# Editing a minibinder against a DUF488 domain-containing protein from Natrialbaceae

Target sequence: MASGHLADTYVAALQHDLEELDPDTTLVGVVRNPTGWFHAAVDENVPELGPPEPLLESTKSAEEALKMRGFCGEGAHNAAWEEVGFETAYRAHLEESASAQDALETLEERLEAGESIALVCFENTAKKRCHRTILREYLEDG

Starting minibinder: SRFEKMLKQMAKELKERVGDKLDEDRFVAFMRANGDDLEAAFKYFVREHLGLNPDDYSEFFELQ

Predicted complex (target, then binder):
């Protein structure tokens, strides 16, 4: 009955979402290669829960090829995501990586102990696919 | 605010790339006012206010 609340957001929404989140919510970034400004936006970052580097590289390559063929930014992003099988590969990473499993267990324990957590990445999921939604689903099922 | 701190750090990182072309306070004010889509606002600023190619600064918003 005392589990913390799990939420998610993206960096552009933080101004509005911080006004709506419980004040004690911990912002946990879930990106592989955070920028310095991303670090300034979050309380901590767990790179093991970001997409694995080969998946990032194949997705970036596919997205760039699509943009060169005239796709807009959102369209190129989402089409690349589908082309490389991003969801299947990311779910496999979560299942097969010992360090990802350790990070998932830690987040689950923190939530069970009453800590409220918001997962943070770059993408507005109303427009662009993001691993954040898969990760949240995984933690909620777990 | 956390959002303001984020924008100030982004401004600092952009300043490291472009130097005296960037007025950090002006960048932060622009991004705050146009922050519904940070990537689009960033690209617009780079193109229209700095006269630079936003594709050369893609690392600020690449999938990570």
């Amino acid at each position: 009955m005392a589990s913390g609340h799990l939420a998610d957001t993206y960096v552009a929404a933080l101004q509005h979402d911080l006004e709506e989140l419980d004040p004690d919510t911990t912002l946990v970034g879930v990106v592989r290669n955070p920028t310095g400004w991303f670090h300034a936006a979050v309380d901590e970052n767990v790179p093991e829960l970001g997409p694995p580097e080969p998946l990032l590289e194949s997705t970036k390559s596919a997205e760039e090829a699509l943009k060169m063929r005239g796709f807009c930014g959102e369209g190129a992003h989402n089409a690349a995501w589908e082309e490389v099988g991003f969801e299947t590969a990311y779910r496999a990473h979560l299942e097969e990586s010992a360090s990802a499993q350790d990070a998932l267990e830690t987040l689950e324990e923190r939530l069970e102990a009453g800590e409220s957590i918001a997962l943070v990445c770059f993408e507005n999921t109303a427009k662009k696919r993001c691993h954040r939604t898969i990760l949240r689903e995984y933690l909620e099922d777990g | 605010s956390r959002f303001e701190k984020m924008l100030k750090q982004m401004a600092k990182e952009l300043k490291e790339r472009v130097g005296d072309k960037l007025d950090e306070d002006r960048f932060v004010a622009f991004m705050r006012a146009n922050g519904d889509d940070l990537e689009a606002a960033f690209k617009y600023f780079v193109r229209e206010h700095l006269g630079l190619n936003p594709d050369d600064y893609s690392e600020f918003f690449e999938l990570q």

All structures and binding outcomes here are computed predictions, with no affinity measurements behind them.

## Design 1: M6→W + E13→A

The starting binder served as the reference, the best design so far. In its first helix, M6 lay against target V11, W37 and A41, while E13 touched target G36 and W37 and hydrogen-bonded to their backbone.

Computed binding went down. W6 reached the same residues as methionine, and A13 kept only a contact with W37. Either the bulky indole or the shortened side chain at 13 could have been responsible.

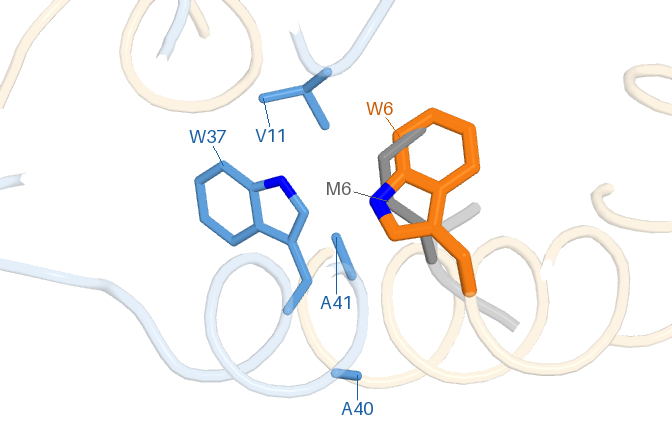
M6→W beside target V11, W37, A40 and A41, with the old side chain gray, the new one orange and target residues blue. The close-ups each come from a single predicted structure, whose polar contacts are dashed; only those that persist from model to model count as bonds in the text.

## Design 2: M10→Y + E39→Y

Binder M10, in helix 1, rested on target W37. E39, in helix 3, formed a salt bridge with target K128 but also sat near the like charge of E123.

The pair was predicted to be harmful. Y10 still met W37, and Y39 exchanged the charged interactions for contact with target F122. The binder's tail lost touch with target L56 and N33, so the larger rings may have shifted the fit.

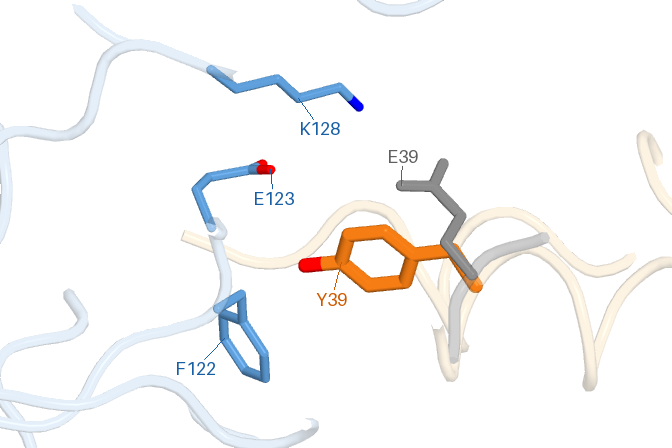
E39→Y with target F122, E123 and K128.

## Design 3: R2→L + E13→L

Near the start of helix 1, binder R2 lay along target L18, L27 and A41 and formed a salt bridge with D43. E13 supplied the hydrogen bonds to the target backbone at G36 and W37.

With both leucines, computed binding went down. L2 retained L27 and A41, and L13 still touched G36 and W37, but neither side chain could make polar bonds. Losing those at both sites together may have been the cost.

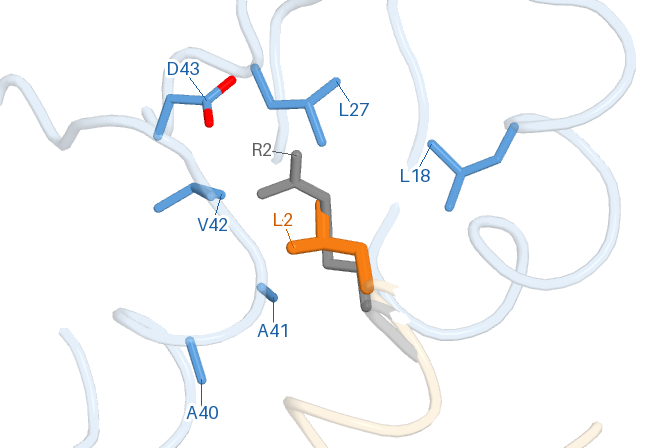
R2→L among target L18, L27 and A40 to D43.

## Design 4: R2→N

This edit shortened and neutralized binder R2, the partner of target D43 and neighbor of L18, L27 and A41.

It was predicted to be harmless, and the reference stayed. N2 gave up D43 and L18, kept L27 and A41, and hydrogen-bonded to the A41 backbone. The salt bridge thus appeared replaceable.

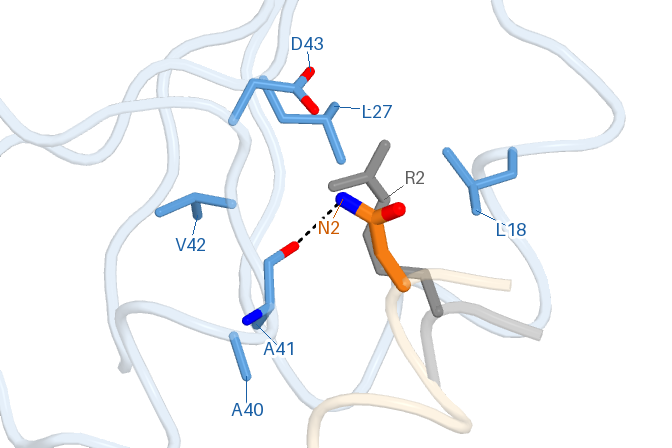
R2→N with target L18, L27 and A40 to D43.

## Design 5: M10→T + E39→H

The edits replaced binder M10, which leaned on target W37, and E39, which lay near target K128 and E123.

Computed binding went down sharply. The binder could not be placed reliably, so no new contacts could be read. Threonine is short, β-branched and a poorer helix former than methionine, which might have mattered, but its effect could not be separated from the histidine's.

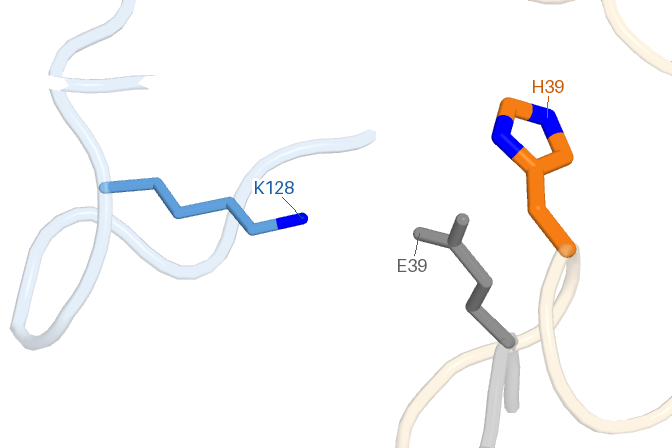
E39→H with target K128.

## Design 6: R2→Q + E62→N

Each edit removed a salt bridge: binder R2 had paired with target D43, and E62, in the binder's C-terminal tail, with target K60.

Computed binding was essentially unchanged, and neither edit was kept. Q2 hydrogen-bonded to D43 and stayed against L27 and A41, while N62 only grazed K60. Exposed ion pairs often contribute little because water competes for the charges, which may have applied here.

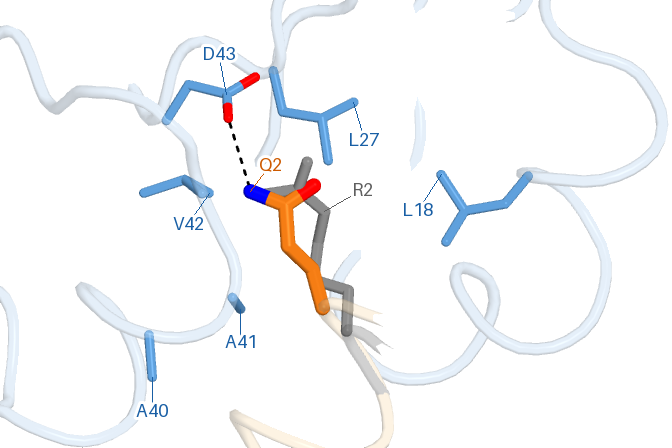
R2→Q alongside target L18, L27 and A40 to D43.

## Design 7: R2→Q

Here glutamine alone replaced binder R2, with its bridge to target D43 and contacts with L18, L27 and A41.

The edit was predicted to be harmless and was not adopted. Q2 touched L27 and A41, this time without bonding to D43. Since Design 6 had fared similarly, the E62 salt bridge also seemed to be worth little.

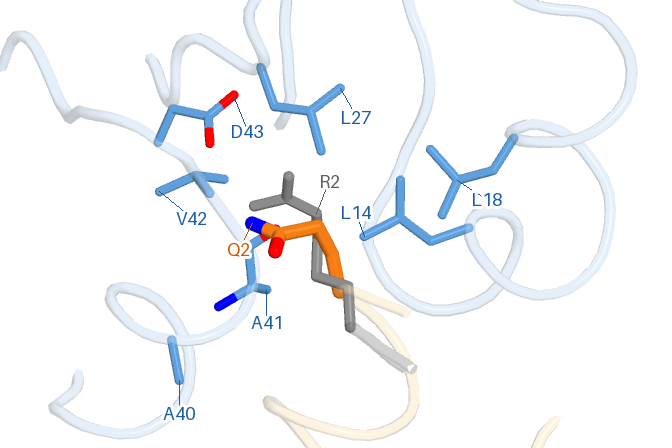
R2→Q with target L14, L18, L27 and A40 to D43.

## Design 8: R2→F + M6→F

Two rings were placed a turn apart in binder helix 1. R2 had reached target L18, L27, A41 and D43, and M6 had lain against V11, W37 and A41.

The combination was predicted to be harmful, and the modelled pose was too uncertain to assign contacts. Rigid rings may have fitted poorly where flexible chains had shared target A41.

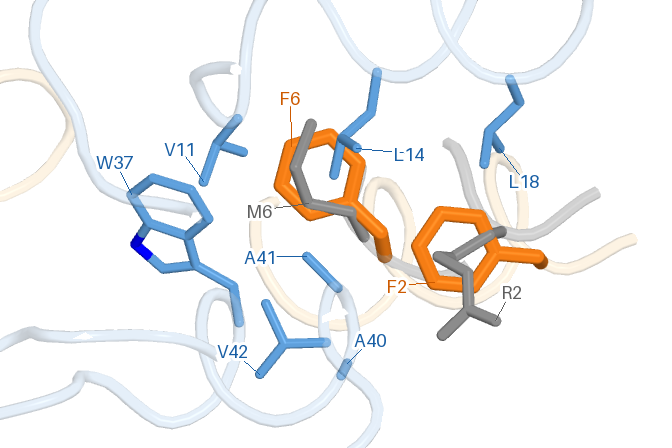
R2→F + M6→F near target V11, L14, L18, W37 and A40 to V42.

## Design 9: E13→I

Binder E13 had both touched target G36 and W37 and accepted hydrogen bonds from their backbone.

Computed binding held level, leaving the reference in place. I13 covered the same residues without the hydrogen bonds, suggesting that nonpolar contact could compensate. Given the tolerance seen at positions 2 and 13 separately, the drop in Design 3 perhaps reflected the combination or leucine's particular shape.

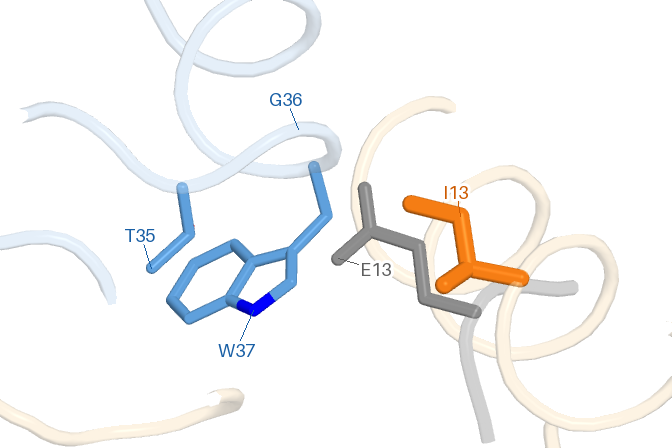
E13→I beside target T35, G36 and W37.

## Design 10: E39→M

This edit removed binder E39's attraction to target K128 along with its proximity to the negative E123.

It was predicted to be harmless but was not carried forward. M39 merely brushed target W37, so the lost attraction and repulsion may have roughly cancelled. This shifted suspicion in Designs 2 and 5 toward position 10, although rings at 39 could have had their own cost.

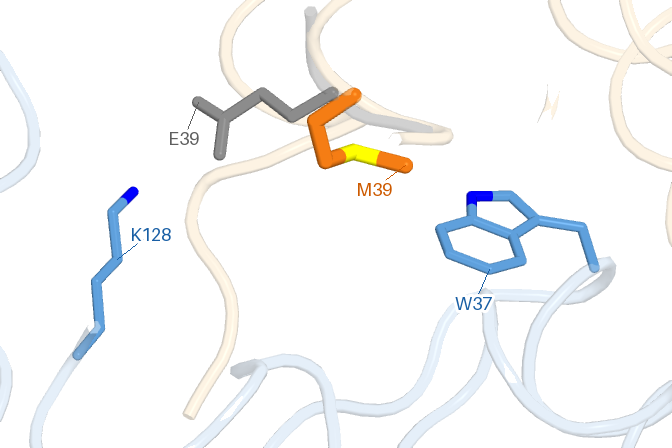
E39→M with target W37 and K128.

## Design 11: R2→M + Q64→D

Binder R2 had bridged to target D43 and touched L18, L27 and A41. The terminal Q64 had touched target N33 and F122, with a backbone hydrogen bond to R32.

Computed binding went down. M2 kept only L27, and D64 found no lasting partner. A short acid next to the terminal carboxylate may have favored water over the target, though the methionine could also have contributed.

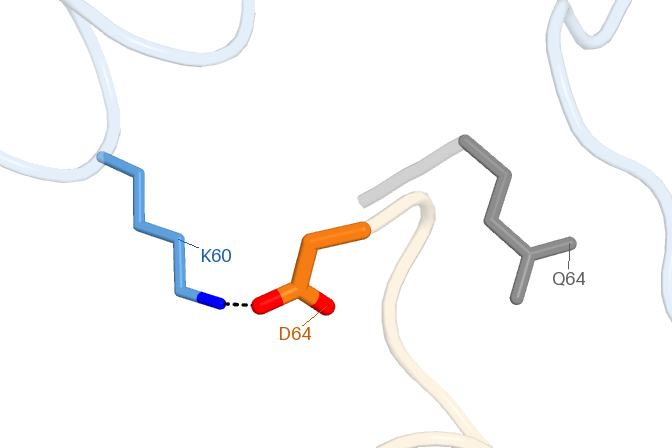
Q64→D with target K60, the old binder laid onto the new pose.

## Design 12: M10→F + E13→Q

Both binder residues had met target W37, M10 through nonpolar contact and E13 also through hydrogen bonds to the backbone there and at G36.

These edits were predicted to be harmful. F10 remained on W37, while Q13 touched G36 and bonded to the W37 backbone. The contacts offered no clear explanation, but every design replacing M10 had now lost ground, always with a second edit present.

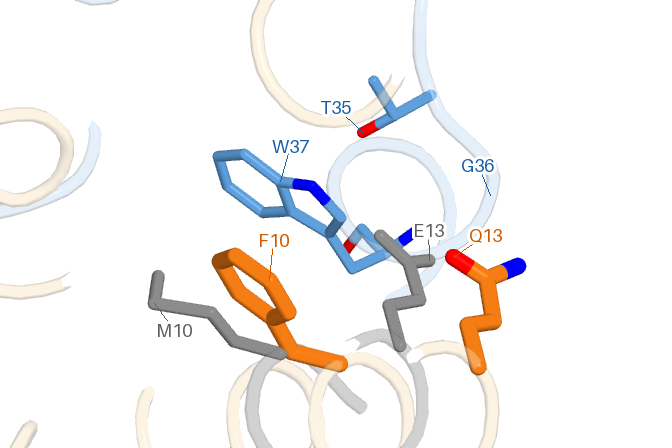
M10→F + E13→Q near target T35, G36 and W37.

## Design 13: L38→M + E62→P

Binder L38, in helix 3, sat against target V11 and A12. In the tail, E62 paired with target K60.

Computed binding went up greatly, and this design became the reference. M38 kept V11 and A12 and also reached W37. P62 settled against target N33 and T35, while binder L63 gained a backbone hydrogen bond to N33 and contact with target E57. Methionine's reach may have improved the packing, and proline may have stiffened the tail into a useful shape. Neither was tested alone.

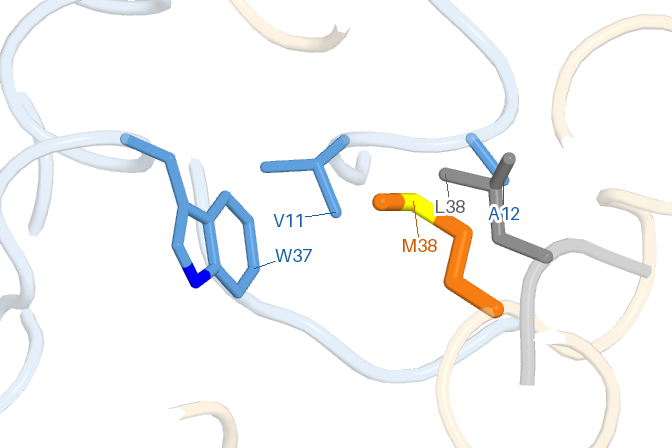
L38→M with target V11, A12 and W37.

## Design 14: Q64→M

In the new reference, binder Q64 touched target V31 and F122 and hydrogen-bonded to E123 and to the backbone of R32 and F122.

The edit was predicted to be helpful and joined the reference. M64 lay among target P51, H77, W81, F86, E123 and C130, with its backbone bonded to E123. Burying a flexible, nonpolar side chain in this aromatic-rich pocket probably outweighed the lost hydrogen bonds. Binder P62 also gained contact with target F122.

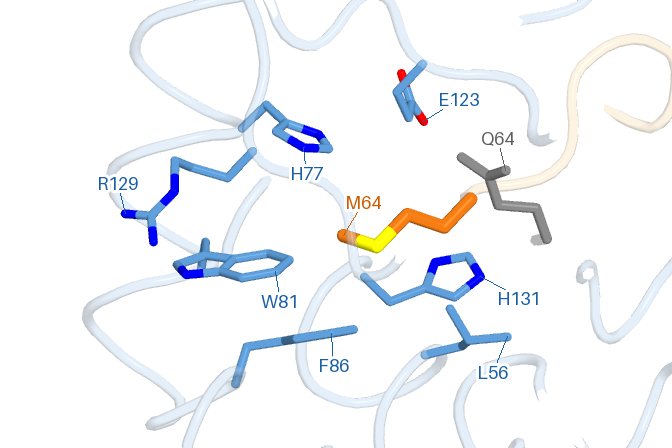
Q64→M amid target L56, H77, W81, F86, E123, R129 and H131.

## Design 15: M6→F

Phenylalanine alone replaced binder M6, which lay against target V11, W37 and A41.

Computed binding went down steeply. F6 kept those neighbors and added L14 and A40, yet touching more of the target did not mean fitting it better. Together with Designs 1 and 8, this suggested that the site suited a slender, adaptable chain more than an aromatic ring.

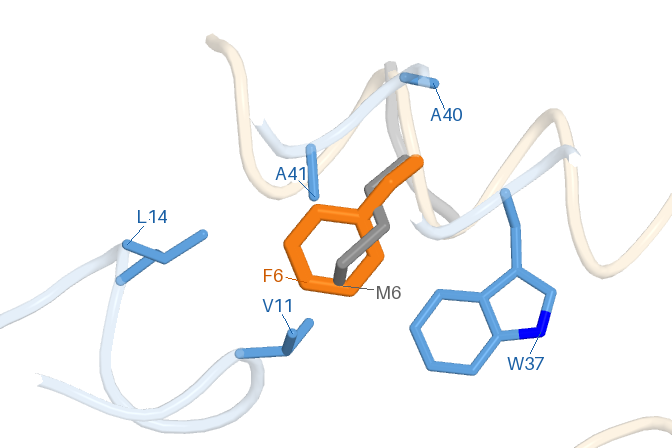
M6→F against target V11, L14, W37, A40 and A41.

## Design 16: S58→N + P62→E

Binder S58, in helix 4, made only glancing contact with target K60. P62 rested against target N33, T35 and F122.

The pair was predicted to be very harmful. N58 made no persistent contact, and E62 recovered the K60 salt bridge in place of proline's packing. Binder L63 lost its side-chain contacts with target L56 and K60, and M64 lost H77. This fitted a role for proline in organizing the tail, although N58 may have shared the blame.

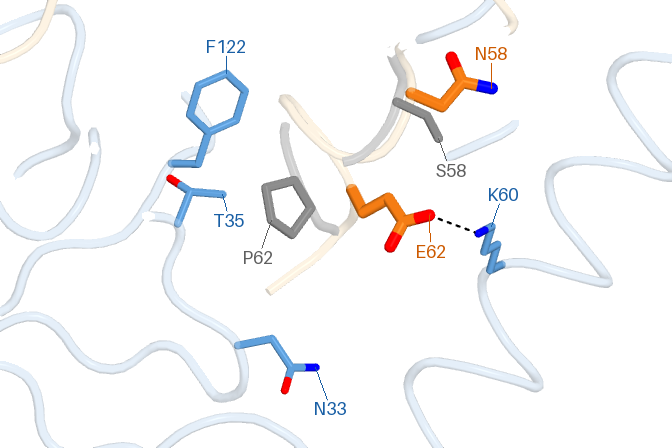
S58→N + P62→E with target N33, T35, K60 and F122.

## Design 17: G35→A

Binder G35, in the loop before helix 3, only skimmed target A12.

Computed binding hardly moved, and glycine was retained. A35 lightly touched target A12 and Q15, so the added methyl group apparently had room but little to grip.

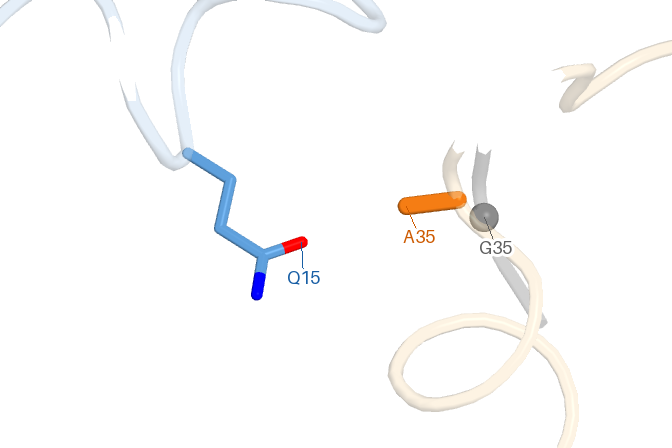
G35→A near target Q15.

## Design 18: F3→I + L7→Y

In helix 1, binder F3 lay against target A12, L14 and Q15, while L7 had no consistent target contact.

Computed binding went up, and both edits entered the reference. I3 touched L14, Q15 and L18, and Y7 hydrogen-bonded to Q15. Binder D36 gained a hydrogen bond to target H16, and binder Q9 reached target G36, though M6 lost V11. The smaller residue at 3 and the longer, polar-tipped one at 7 may have seated the binder better along this target helix, but their separate contributions were unknown.

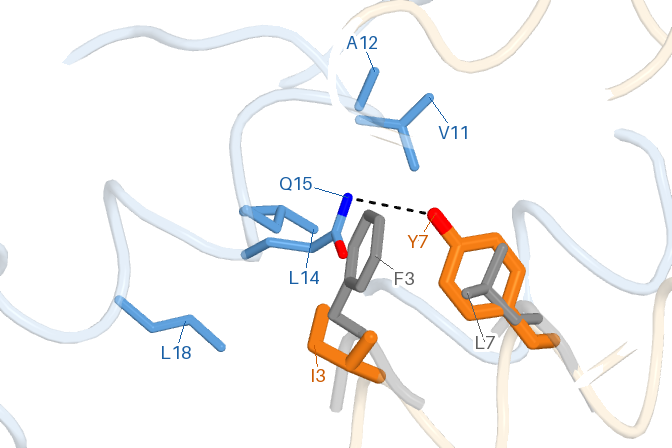
F3→I + L7→Y with target V11, A12, L14, Q15 and L18.

## Design 19: K5→D + R32→H

Both binder residues lay at the edge of the interface, K5 in helix 1 just reaching target A40, and R32 in helix 2 just reaching Q15.

The edits were predicted to be harmless, and the reference stood. D5 still only brushed A40, while the backbone of H32 hydrogen-bonded to Q15. These side chains were probably too peripheral for their charges to matter much.

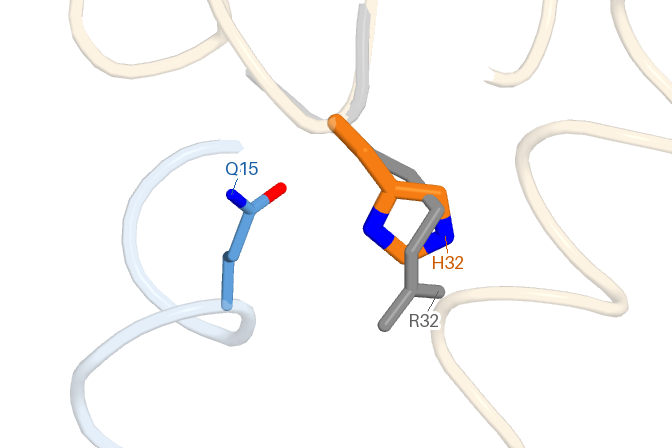
R32→H beside target Q15.

## The best design and what the target favored

Design 18 was the best overall, carrying F3→I + L7→Y + L38→M + E62→P + Q64→M. Its computed binding was far above that of the starting binder, and its interface was modelled with confidence.

Final sequence: SRIEKMYKQMAKELKERVGDKLDEDRFVAFMRANGDDMEAAFKYFVREHLGLNPDDYSEFFPLM

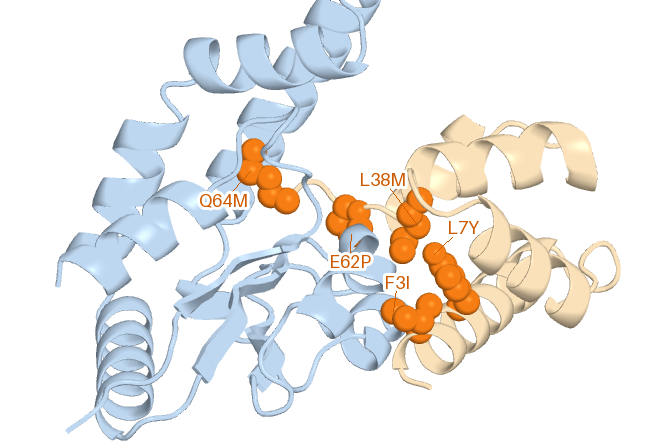
The whole final complex, with the target pale blue, the binder pale orange and side chains that differ from the start shown as orange spheres.

The predictions favored flexible, nonpolar side chains around target W37. Methionines at binder positions 6, 10 and 38 met this residue, supported by Q9, E13, F61 and a backbone hydrogen bond from F60. Position 13 accepted either glutamate or isoleucine. Nearby, I3 and Y7 were favored as a pair, offering aliphatic contact to target L14 and L18 and a hydrogen bond to Q15.

The binder's tail supplied the other anchor. The models favored proline at 62 against target T35 and F122, with L63 lying on L56, T59 and K60. Methionine at 64, in the pocket formed by target P51, W81, F86 and C130, was the one gain traced to a single edit.

Salt bridges from binder positions 2, 39 and 62 appeared dispensable, with position 2 tolerating neutral polar amides. The predictions argued most clearly against an aromatic ring at 6. On the weaker evidence of paired edits, they also argued against replacing M10, putting a hydrophobic residue at 2, placing an acid at 64, or trading P62 for a salt bridge.